Designing an antibody Fv against a bacterial glutaredoxin family protein

The target was a bacterial protein of the glutaredoxin family, a group of small proteins generally associated with thiol redox chemistry. The sequence used here may be one domain of the full protein.

Target sequence: MTGSPHITFVTRDRCSICEDLHERVLAHTKRLGIDVVTVDVDTDPALLERYGHTVPVLLRADGTVLAAGRVSTPSLLVALVAAKRSNR

The binder was an antibody Fv, made of heavy and light variable domains.

Starting sequences: VH: QVQLVQSGAEVKKPGASVKVSCKASGYNIIFYIMNWVRQAPGQGLEWMGWIIPALNSANYAQKVQGRVTMTADTSTSTAYMDLRSLRSDDTAVYYCARGKDLRLIYTNKGMDVWGQGTTVTVSS VL: DIVMTQTPLSLSVTPGQPASISCKSSQSLLRGRGRQLLYWYLQKPGQPPQLLIYEASNRASGVPDRFSGSGSGTDFTLKISRVEAEDVGIYYCMQQYGLPHTFGQGTKVEIK

Predicted complex (target, then binder):
């Protein structure tokens, strides 16, 4: 609930679904003015336990799941627009 | 310019708690991991843990697990390290240090900016 | 925990002469894309540590080119081609491959 919108992309190395979604996230968040941070689930045991079976995961600023797994571009755009509006 | 400014020196008795603040300026703390590192007198460096402000997620070294809480307040750009049940061997200089830039997937530049350090003395 | 072992623990150098510090890890620090998660820090007297080398071989911003890092896997080296008076202090290697992050014992460098 800060004044700065951001989302967190939880990913894993050598994951083609993760790489595909990441490219689309970066492209659309740049256009929408949404800041993105990226964390690798394998570098933090707490993240691995929580997200290791569901990566890729896109999280809101409050840590709730915005999208996970295979996500179509239309669904991604709906989610990103919703996240930008609720971050206000 | 990027800067980390820590709270002042503390003298504590065993069993007390200490909370060290680390005010960041010149950058947005949401984009970086924040580490805490301590150094006992005449000794080397010891990593204590980190906070990932973007996720409000922390990880602690086993030696201090259960006694430490690391937090961040993004609205004030300030990280905190709260160490409880202090013992004489907690006497050290405590540093905050900016860690990995989370916007860079394939680069980890380590702890590139350090606070000035906060001396905590635990004595009876 | 990944153990980091530095040698020597103390080094006395004539100004202008080279110096070399070894750091060995108890396991490989190699991550994907060829990255070696090994870091070098200098702590000058009375100062906080400062980053010298990241990912084994990259100089941090503002670090003179007389400092160089090399190595891979478990064996790493920091070299100072010509030691200057301002290089006095304690040098630490550190790994960020795994948690907890761990430092070597430190190498004290002095001018003779």
């Amino acid at each position: 609930m800060t004044g700065s919108p951001h989302i967190t992309f939880v990913t894993r190395d050598r994951c083609s679904i993760c790489e595909d979604l990441h490219e689309r996230v970066l492209a659309h968040t740049k256009r929408l003015g949404i800041d993105v941070v990226t964390v690798d689930v394998d570098t933090d045991p707490a993240l691995l336990e929580r997200y290791g079976h569901t990566v890729p995961v896109l999280l809101r600023a409050d840590g709730t799941v915005l999208a996970a797994g295979r996500v179509s571009t239309p669904s991604l755009l709906v989610a990103l627009v919703a996240a930008k509006r609720s971050n206000r | 310019q990027v800067q980390l400014v820590q709270s002042g020196a503390e003298v504590k008795k065993p069993g007390a708690s200490v909370k060290v603040s680390c005010k960041a300026s010149g950058y947005n703390i949401i984009f970086y991991i924040m580490n805490w590192v301590r150094q006992a007198p005449g000794q080397g460096l010891e990593w204590m843990g980190w906070i990932i402000p973007a996720l409000n997620s922390a990880n602690y070294a086993q030696k201090v697990q259960g006694r430490v809480t690391m937090t961040a307040d993004t609205s004030t750009s300030t990280a905190y390290m709260d160490l409880r049940s202090l013992r004489s061997d907690d006497t050290a200089v405590y540093y905050c240090a900016r860690g990995k830039d989370l916007r860079l997937i394939y680069t980890n530049k380590g702890m590139d900016v350090w606070g000035q350090g906060t001396t905590v003395t635990v004595s009876s | 925990d990944i153990v980091m072992t530095q040698t020597p623990l103390s080094l006395s150098v004539t100004p202008g002469q080279p110096a070399s510090i070894s750091c060995k890890s108890s396991q490989s620090l190699l991550r994907g894309r060829g990255r070696q998660l090994l870091y070098w820090y200098l702590q000058k007297p009375g100062q906080p540590p400062q980053l010298l080398i990241y990912e084994a071989s990259n100089r941090a911003s503002g670090v003179p080119d007389r400092f160089s890092g090399s190595g891979s896997g478990t064996d790493f080296t920091l070299k100072i081609s010509r030691v200057e008076a301002e290089d006095v202090g304690i040098y630490y290697c550190m790994q960020q491959y795994g948690l907890p992050h761990t430092f070597g014992q430190g190498t004290k460098v002095e001018i003779k």

The site centered on the target strand through V37, T38 and V39, with D35 in the loop before it and D44, P45 and L47 in the loop and helix after it. H6 and T8 lay nearby. Binder residues carry the prefix H: for the heavy chain or L: for the light chain, and target residues have no prefix. Numbering is sequential along each chain.

All structures and binding changes here were computed by a model, and none was measured. Each variant was made from the best design up to that point, called the parent sequence, and compared with it.

1. H:F31H, in CDR-H1, was predicted to bind better. The phenylalanine had rested against D35 and V37. Histidine gave up V37 but stayed against D35 and formed a hydrogen bond to it. A ring with polar nitrogens plausibly suits a carboxylate better than a purely hydrocarbon one does. This variant became the parent sequence.

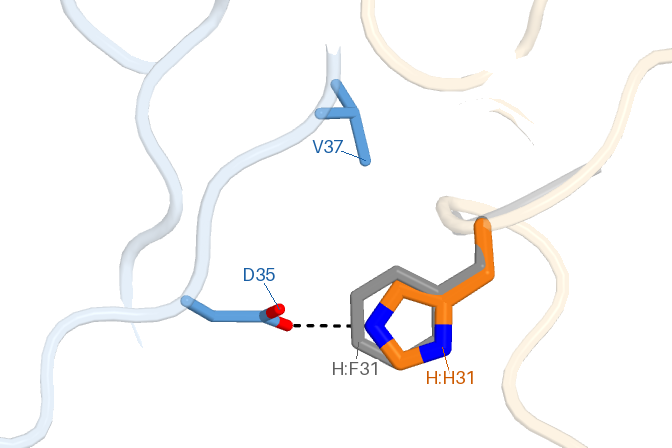
H:F31H beside D35 and V37, with the old side chain in gray, the new one in orange and target residues in blue. Dashes in these pictures mark polar contacts in a single prediction; the text follows the consensus of the predictions, so the two can differ.

2. With H:H31L, predicted affinity was far lower. Leucine still lay against D35, but its side chain could not hydrogen bond to it. Elsewhere, the backbone of H:A54 lost its hydrogen bond to H6, and H:L102 lost touch with V39. Contact with the aspartate was apparently not enough without a polar partner. The histidine stayed.

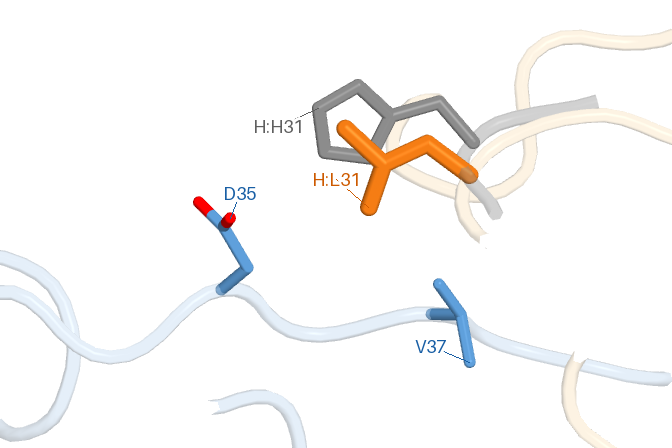
H:H31L with target residues D35 and V37.

3. Combining H:H31N with L:G32H, in CDR-L1, gave a variant that ranked far lower. In the parent sequence, H:H31 bonded to D35 and L:G32 only grazed D13. The model could not place the variant reliably, so there were no new contacts to interpret. Asparagine may have been a poor stand-in for histidine, or the light-chain loop may have needed its small, flexible glycine. The two effects could not be separated, and neither substitution was kept.

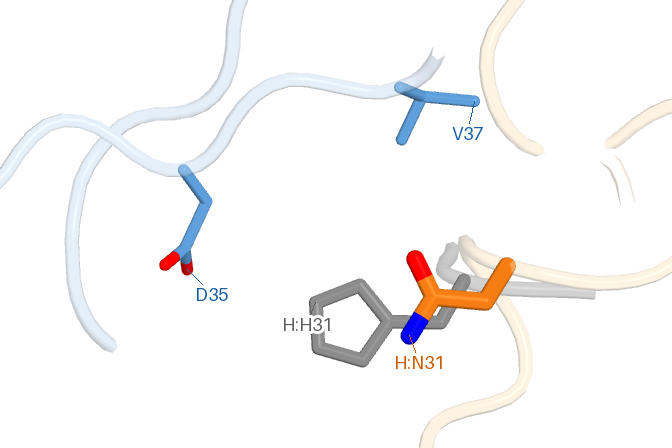
H:H31N with target residues D35 and V37.

4. H:L102T in CDR-H3, together with L:L99Y in CDR-L3, was predicted to destabilize the complex greatly. H:L102 had covered V37 and V39 while making a backbone-to-backbone hydrogen bond with T38. Threonine kept that bond and V37, but not V39. The light-chain tyrosine settled against P45, where leucine had only brushed T43, D44 and P45. CDR-H2 also adjusted: H:L55 left V39, while H:W50, H:I52 and H:A54 picked up T43, V39 and V37, respectively. A shorter, more polar residue may have covered the valines less well, but the loss could not be assigned to either substitution alone. Both were dropped.

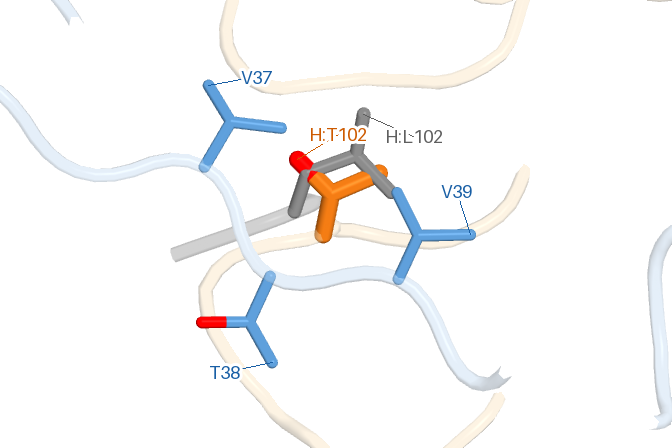
H:L102T with target residues V37, T38 and V39.

5. The variant carrying H:I52M in CDR-H2 and H:L104I in CDR-H3 ranked higher. Isoleucine at H:52 had made only glancing contact with D44 and L47, whereas methionine packed against V39. Neither residue at H:104 touched the target consistently. H:L55 and H:L102 gave up V39, and H:W50 left D44, but H:L55 reached L59 and L:R33 formed a salt bridge with D13. The long, flexible methionine may have fitted the hydrophobic surface better, though an indirect effect of H:L104I remained possible. Both were carried into the new parent sequence.

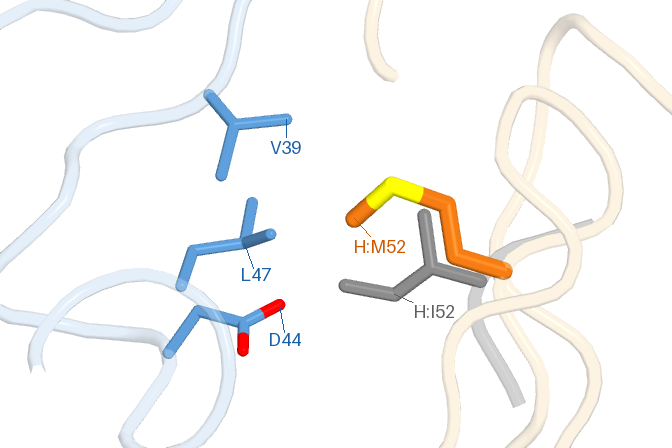
H:I52M with target residues V39, D44 and L47.

6. H:L55D, in CDR-H2, was predicted to bind much worse. The leucine had nestled against T8, L47 and L59, a largely nonpolar patch. With aspartate, no dependable model of the complex emerged. A likely reason was that a carboxylate there would have to shed its water without finding a compensating charge. The leucine was retained.

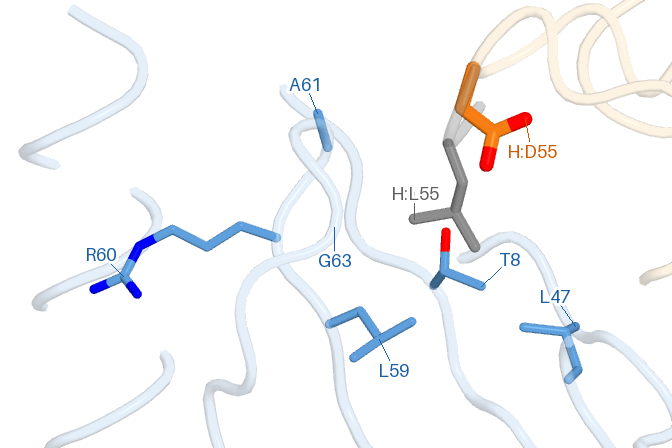
H:L55D with target residues T8, L47, L59, R60, A61 and G63.

7. Predicted affinity was higher with H:R103K, in CDR-H3. Arginine had scarcely reached V36, but lysine formed a salt bridge with D35 and a hydrogen bond to the V36 backbone. H:W50 also regained D44, H:M52 added L47, and H:Y106 came to rest against D13. Both side chains are positive, so the gain probably reflected geometry, with the compact amine fitting where the broad guanidinium group had not. This became the parent sequence.

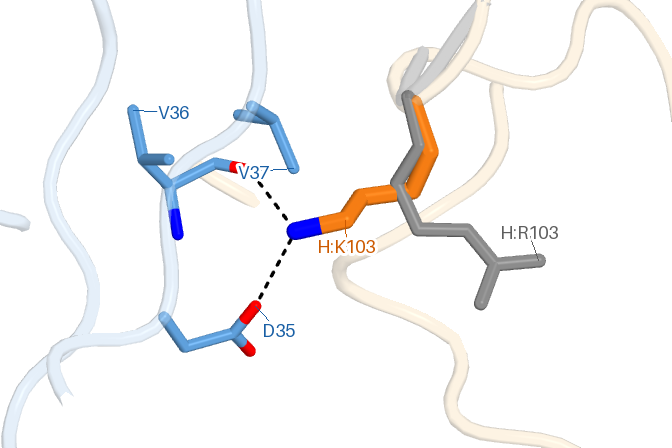
H:R103K with target residues D35, V36 and V37.

8. H:L102F ranked far below the parent sequence. Phenylalanine touched both V37 and V39, where leucine now touched only V37, but the backbone hydrogen bond with T38 disappeared and the binder shifted on the target. H:I30 and H:A54 moved onto V37, while H:H31 lost D35 altogether and H:N59 lost its hydrogen bond to the A46 backbone. The larger ring seemed to gain nonpolar contact at the cost of polar contacts across the site. It was not kept.

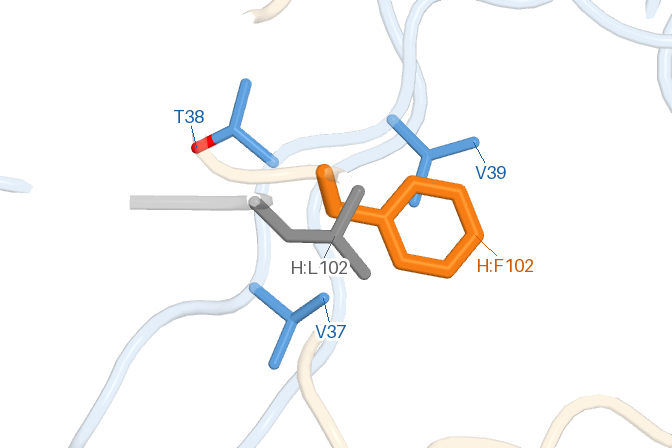
H:L102F with target residues V37, T38 and V39.

9. The CDR-H2 substitution H:N59F was predicted to destabilize the complex. Asparagine had hydrogen bonded to D44 and to the A46 backbone. Phenylalanine could do neither and found no lasting contact of its own, and H:W50 slipped off D44. This position appeared to call for a small polar side chain, and the asparagine remained.

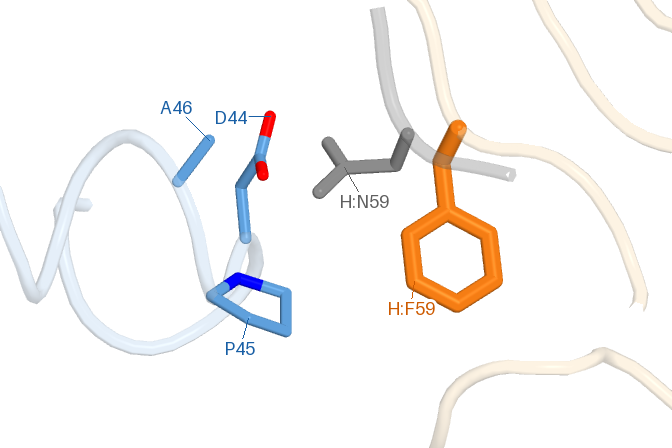
H:N59F with target residues D44, P45 and A46.

10. For H:L102Y, predicted affinity was much lower. Leucine had packed against V37 and paired its backbone with T38, but the tyrosine variant yielded no trustworthy binding position. Taken with the phenylalanine result, this suggested too little room for an aromatic ring beside the strand. The parent sequence was unchanged.

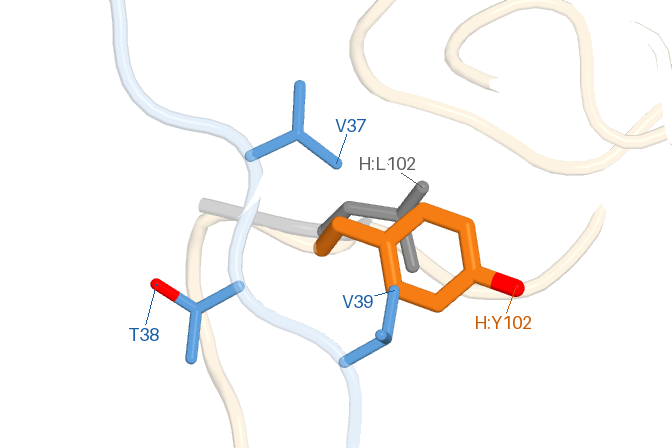
H:L102Y with target residues V37, T38 and V39.

11. L:L99F left the ranking essentially unchanged. Leucine and phenylalanine both lay against P45. H:N59 gained contact with that proline, while H:Y106 lost D13. The position evidently tolerated a ring, which hinted that H:L102T was the more damaging part of variant 4, although tyrosine alone was not tested here. Leucine was kept.

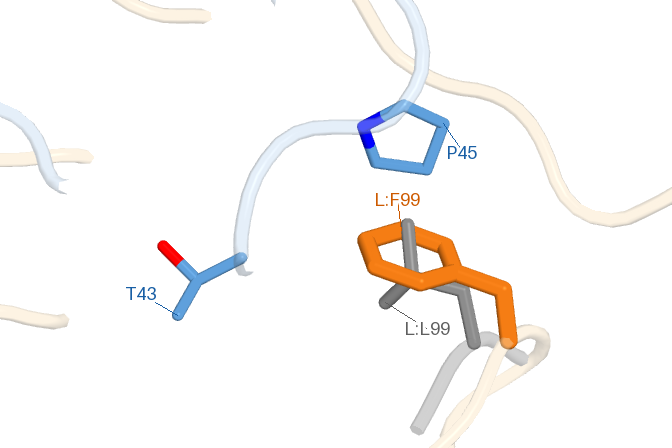
L:L99F with target residues T43 and P45.

12. Together, H:I30E in CDR-H1 and H:A54T in CDR-H2 were predicted to bind far worse. Both original residues had engaged H6, isoleucine through packing and alanine through a backbone hydrogen bond. Glutamate hardly touched H6, and threonine lay against V37 without that bond. The hydrogen bond from H:N59 to A46 also went, as did the contacts of H:Y106 and L:R33 with D13. Loosening the hold on H6 may have unsettled the wider interface, but each substitution's share was unknown. Neither was carried forward.

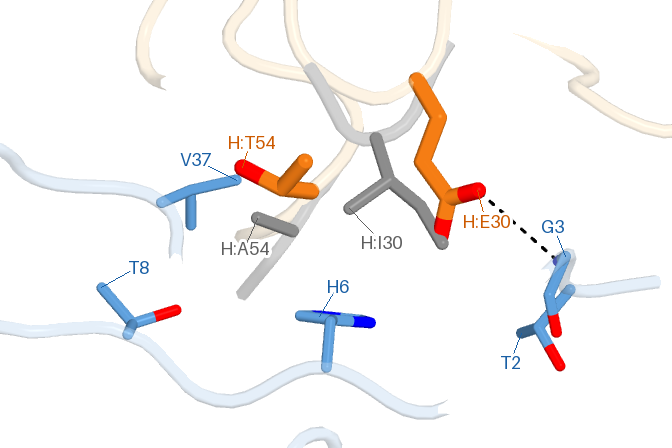
H:A54T and H:I30E with target residues T2, G3, H6, T8 and V37.

13. Pairing H:N56G in CDR-H2 with H:M111L in CDR-H3 made little difference to predicted affinity. Neither position had a persistent contact with the target, before or after, and the only contact lost was that of H:M52 with L47. The flat outcome was consistent with changes outside the contact surface. The parent sequence stayed in place.

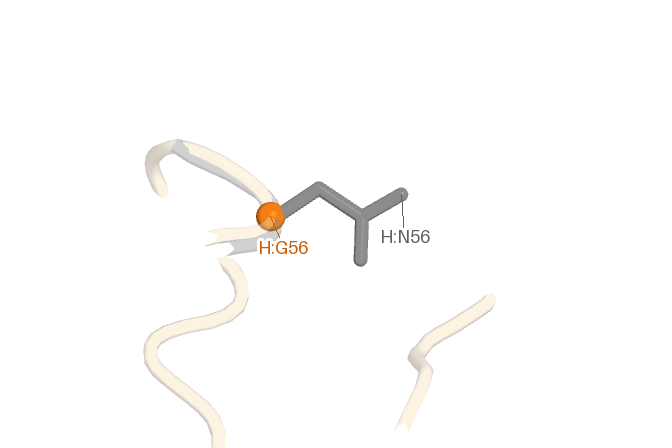
H:N56G, with no target residue near enough to be drawn.

14. H:I105R, in CDR-H3, ranked about level with the parent sequence. Isoleucine had packed against T38, whereas arginine formed a salt bridge with D13. Meanwhile L:R33 lost its own salt bridge to D13, H:Y106 left that residue, and H:L102 regained V39. The new ion pair seemed to replace an existing one, with no net benefit, and the substitution was not adopted.

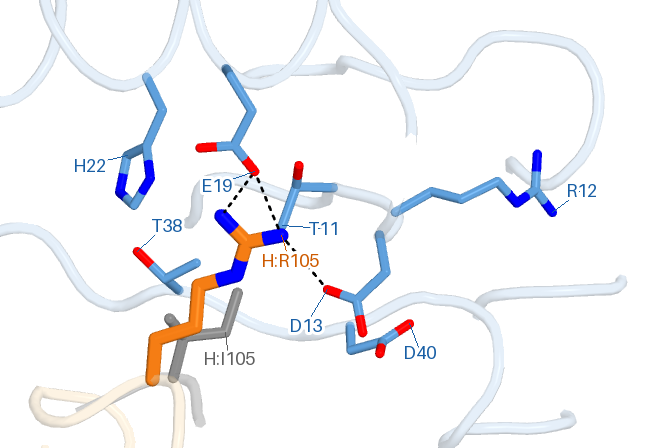
H:I105R with target residues T11, R12, D13, E19, H22, T38 and D40.

15. H:M52L was predicted to bind about as well as the parent sequence. Leucine preserved the contact with V39 but lost L47, while H:L55 picked up A61. Either hydrophobic side chain appeared able to cover V39, and methionine was retained.

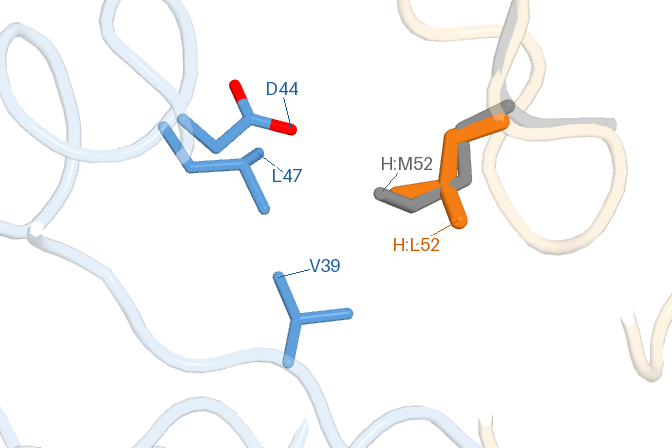
H:M52L with target residues V39, D44 and L47.

The best design overall was variant 7, carrying H:F31H, H:I52M, H:R103K and H:L104I with an unchanged light chain. It ranked far higher than the starting design, and its interface was predicted with confidence.

Final sequences: VH: QVQLVQSGAEVKKPGASVKVSCKASGYNIIHYIMNWVRQAPGQGLEWMGWIMPALNSANYAQKVQGRVTMTADTSTSTAYMDLRSLRSDDTAVYYCARGKDLKIIYTNKGMDVWGQGTTVTVSS VL: DIVMTQTPLSLSVTPGQPASISCKSSQSLLRGRGRQLLYWYLQKPGQPPQLLIYEASNRASGVPDRFSGSGSGTDFTLKISRVEAEDVGIYYCMQQYGLPHTFGQGTKVEIK

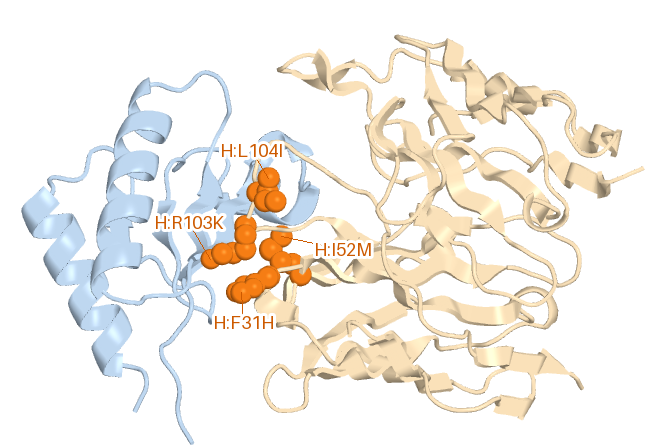
The final complex, with the target in pale blue, the binder in pale orange and the side chains that differ from the start as orange spheres.

For this target, the predictions favored a heavy-chain interface with a hydrophobic center and well-placed polar partners around it. The center was served by methionine or leucine at H:52 over V39, leucine at H:55 against T8, L47 and L59, and leucine at H:102 against V37, with its backbone bonded to T38. Around it, the preferred residues were histidine at H:31 and lysine at H:103 for D35, and asparagine at H:59 for D44 and A46. H:I30 and H:A54 held H6 and were best left alone, though they were only changed as a pair. L:99 accepted leucine or phenylalanine against P45, and D13 could pair with arginine from either L:33 or H:105.

The predictions argued against a negative charge at H:55, aromatic rings at H:102, and purely nonpolar side chains at H:31 or H:59. They gave little reason to add a contact that merely displaced another.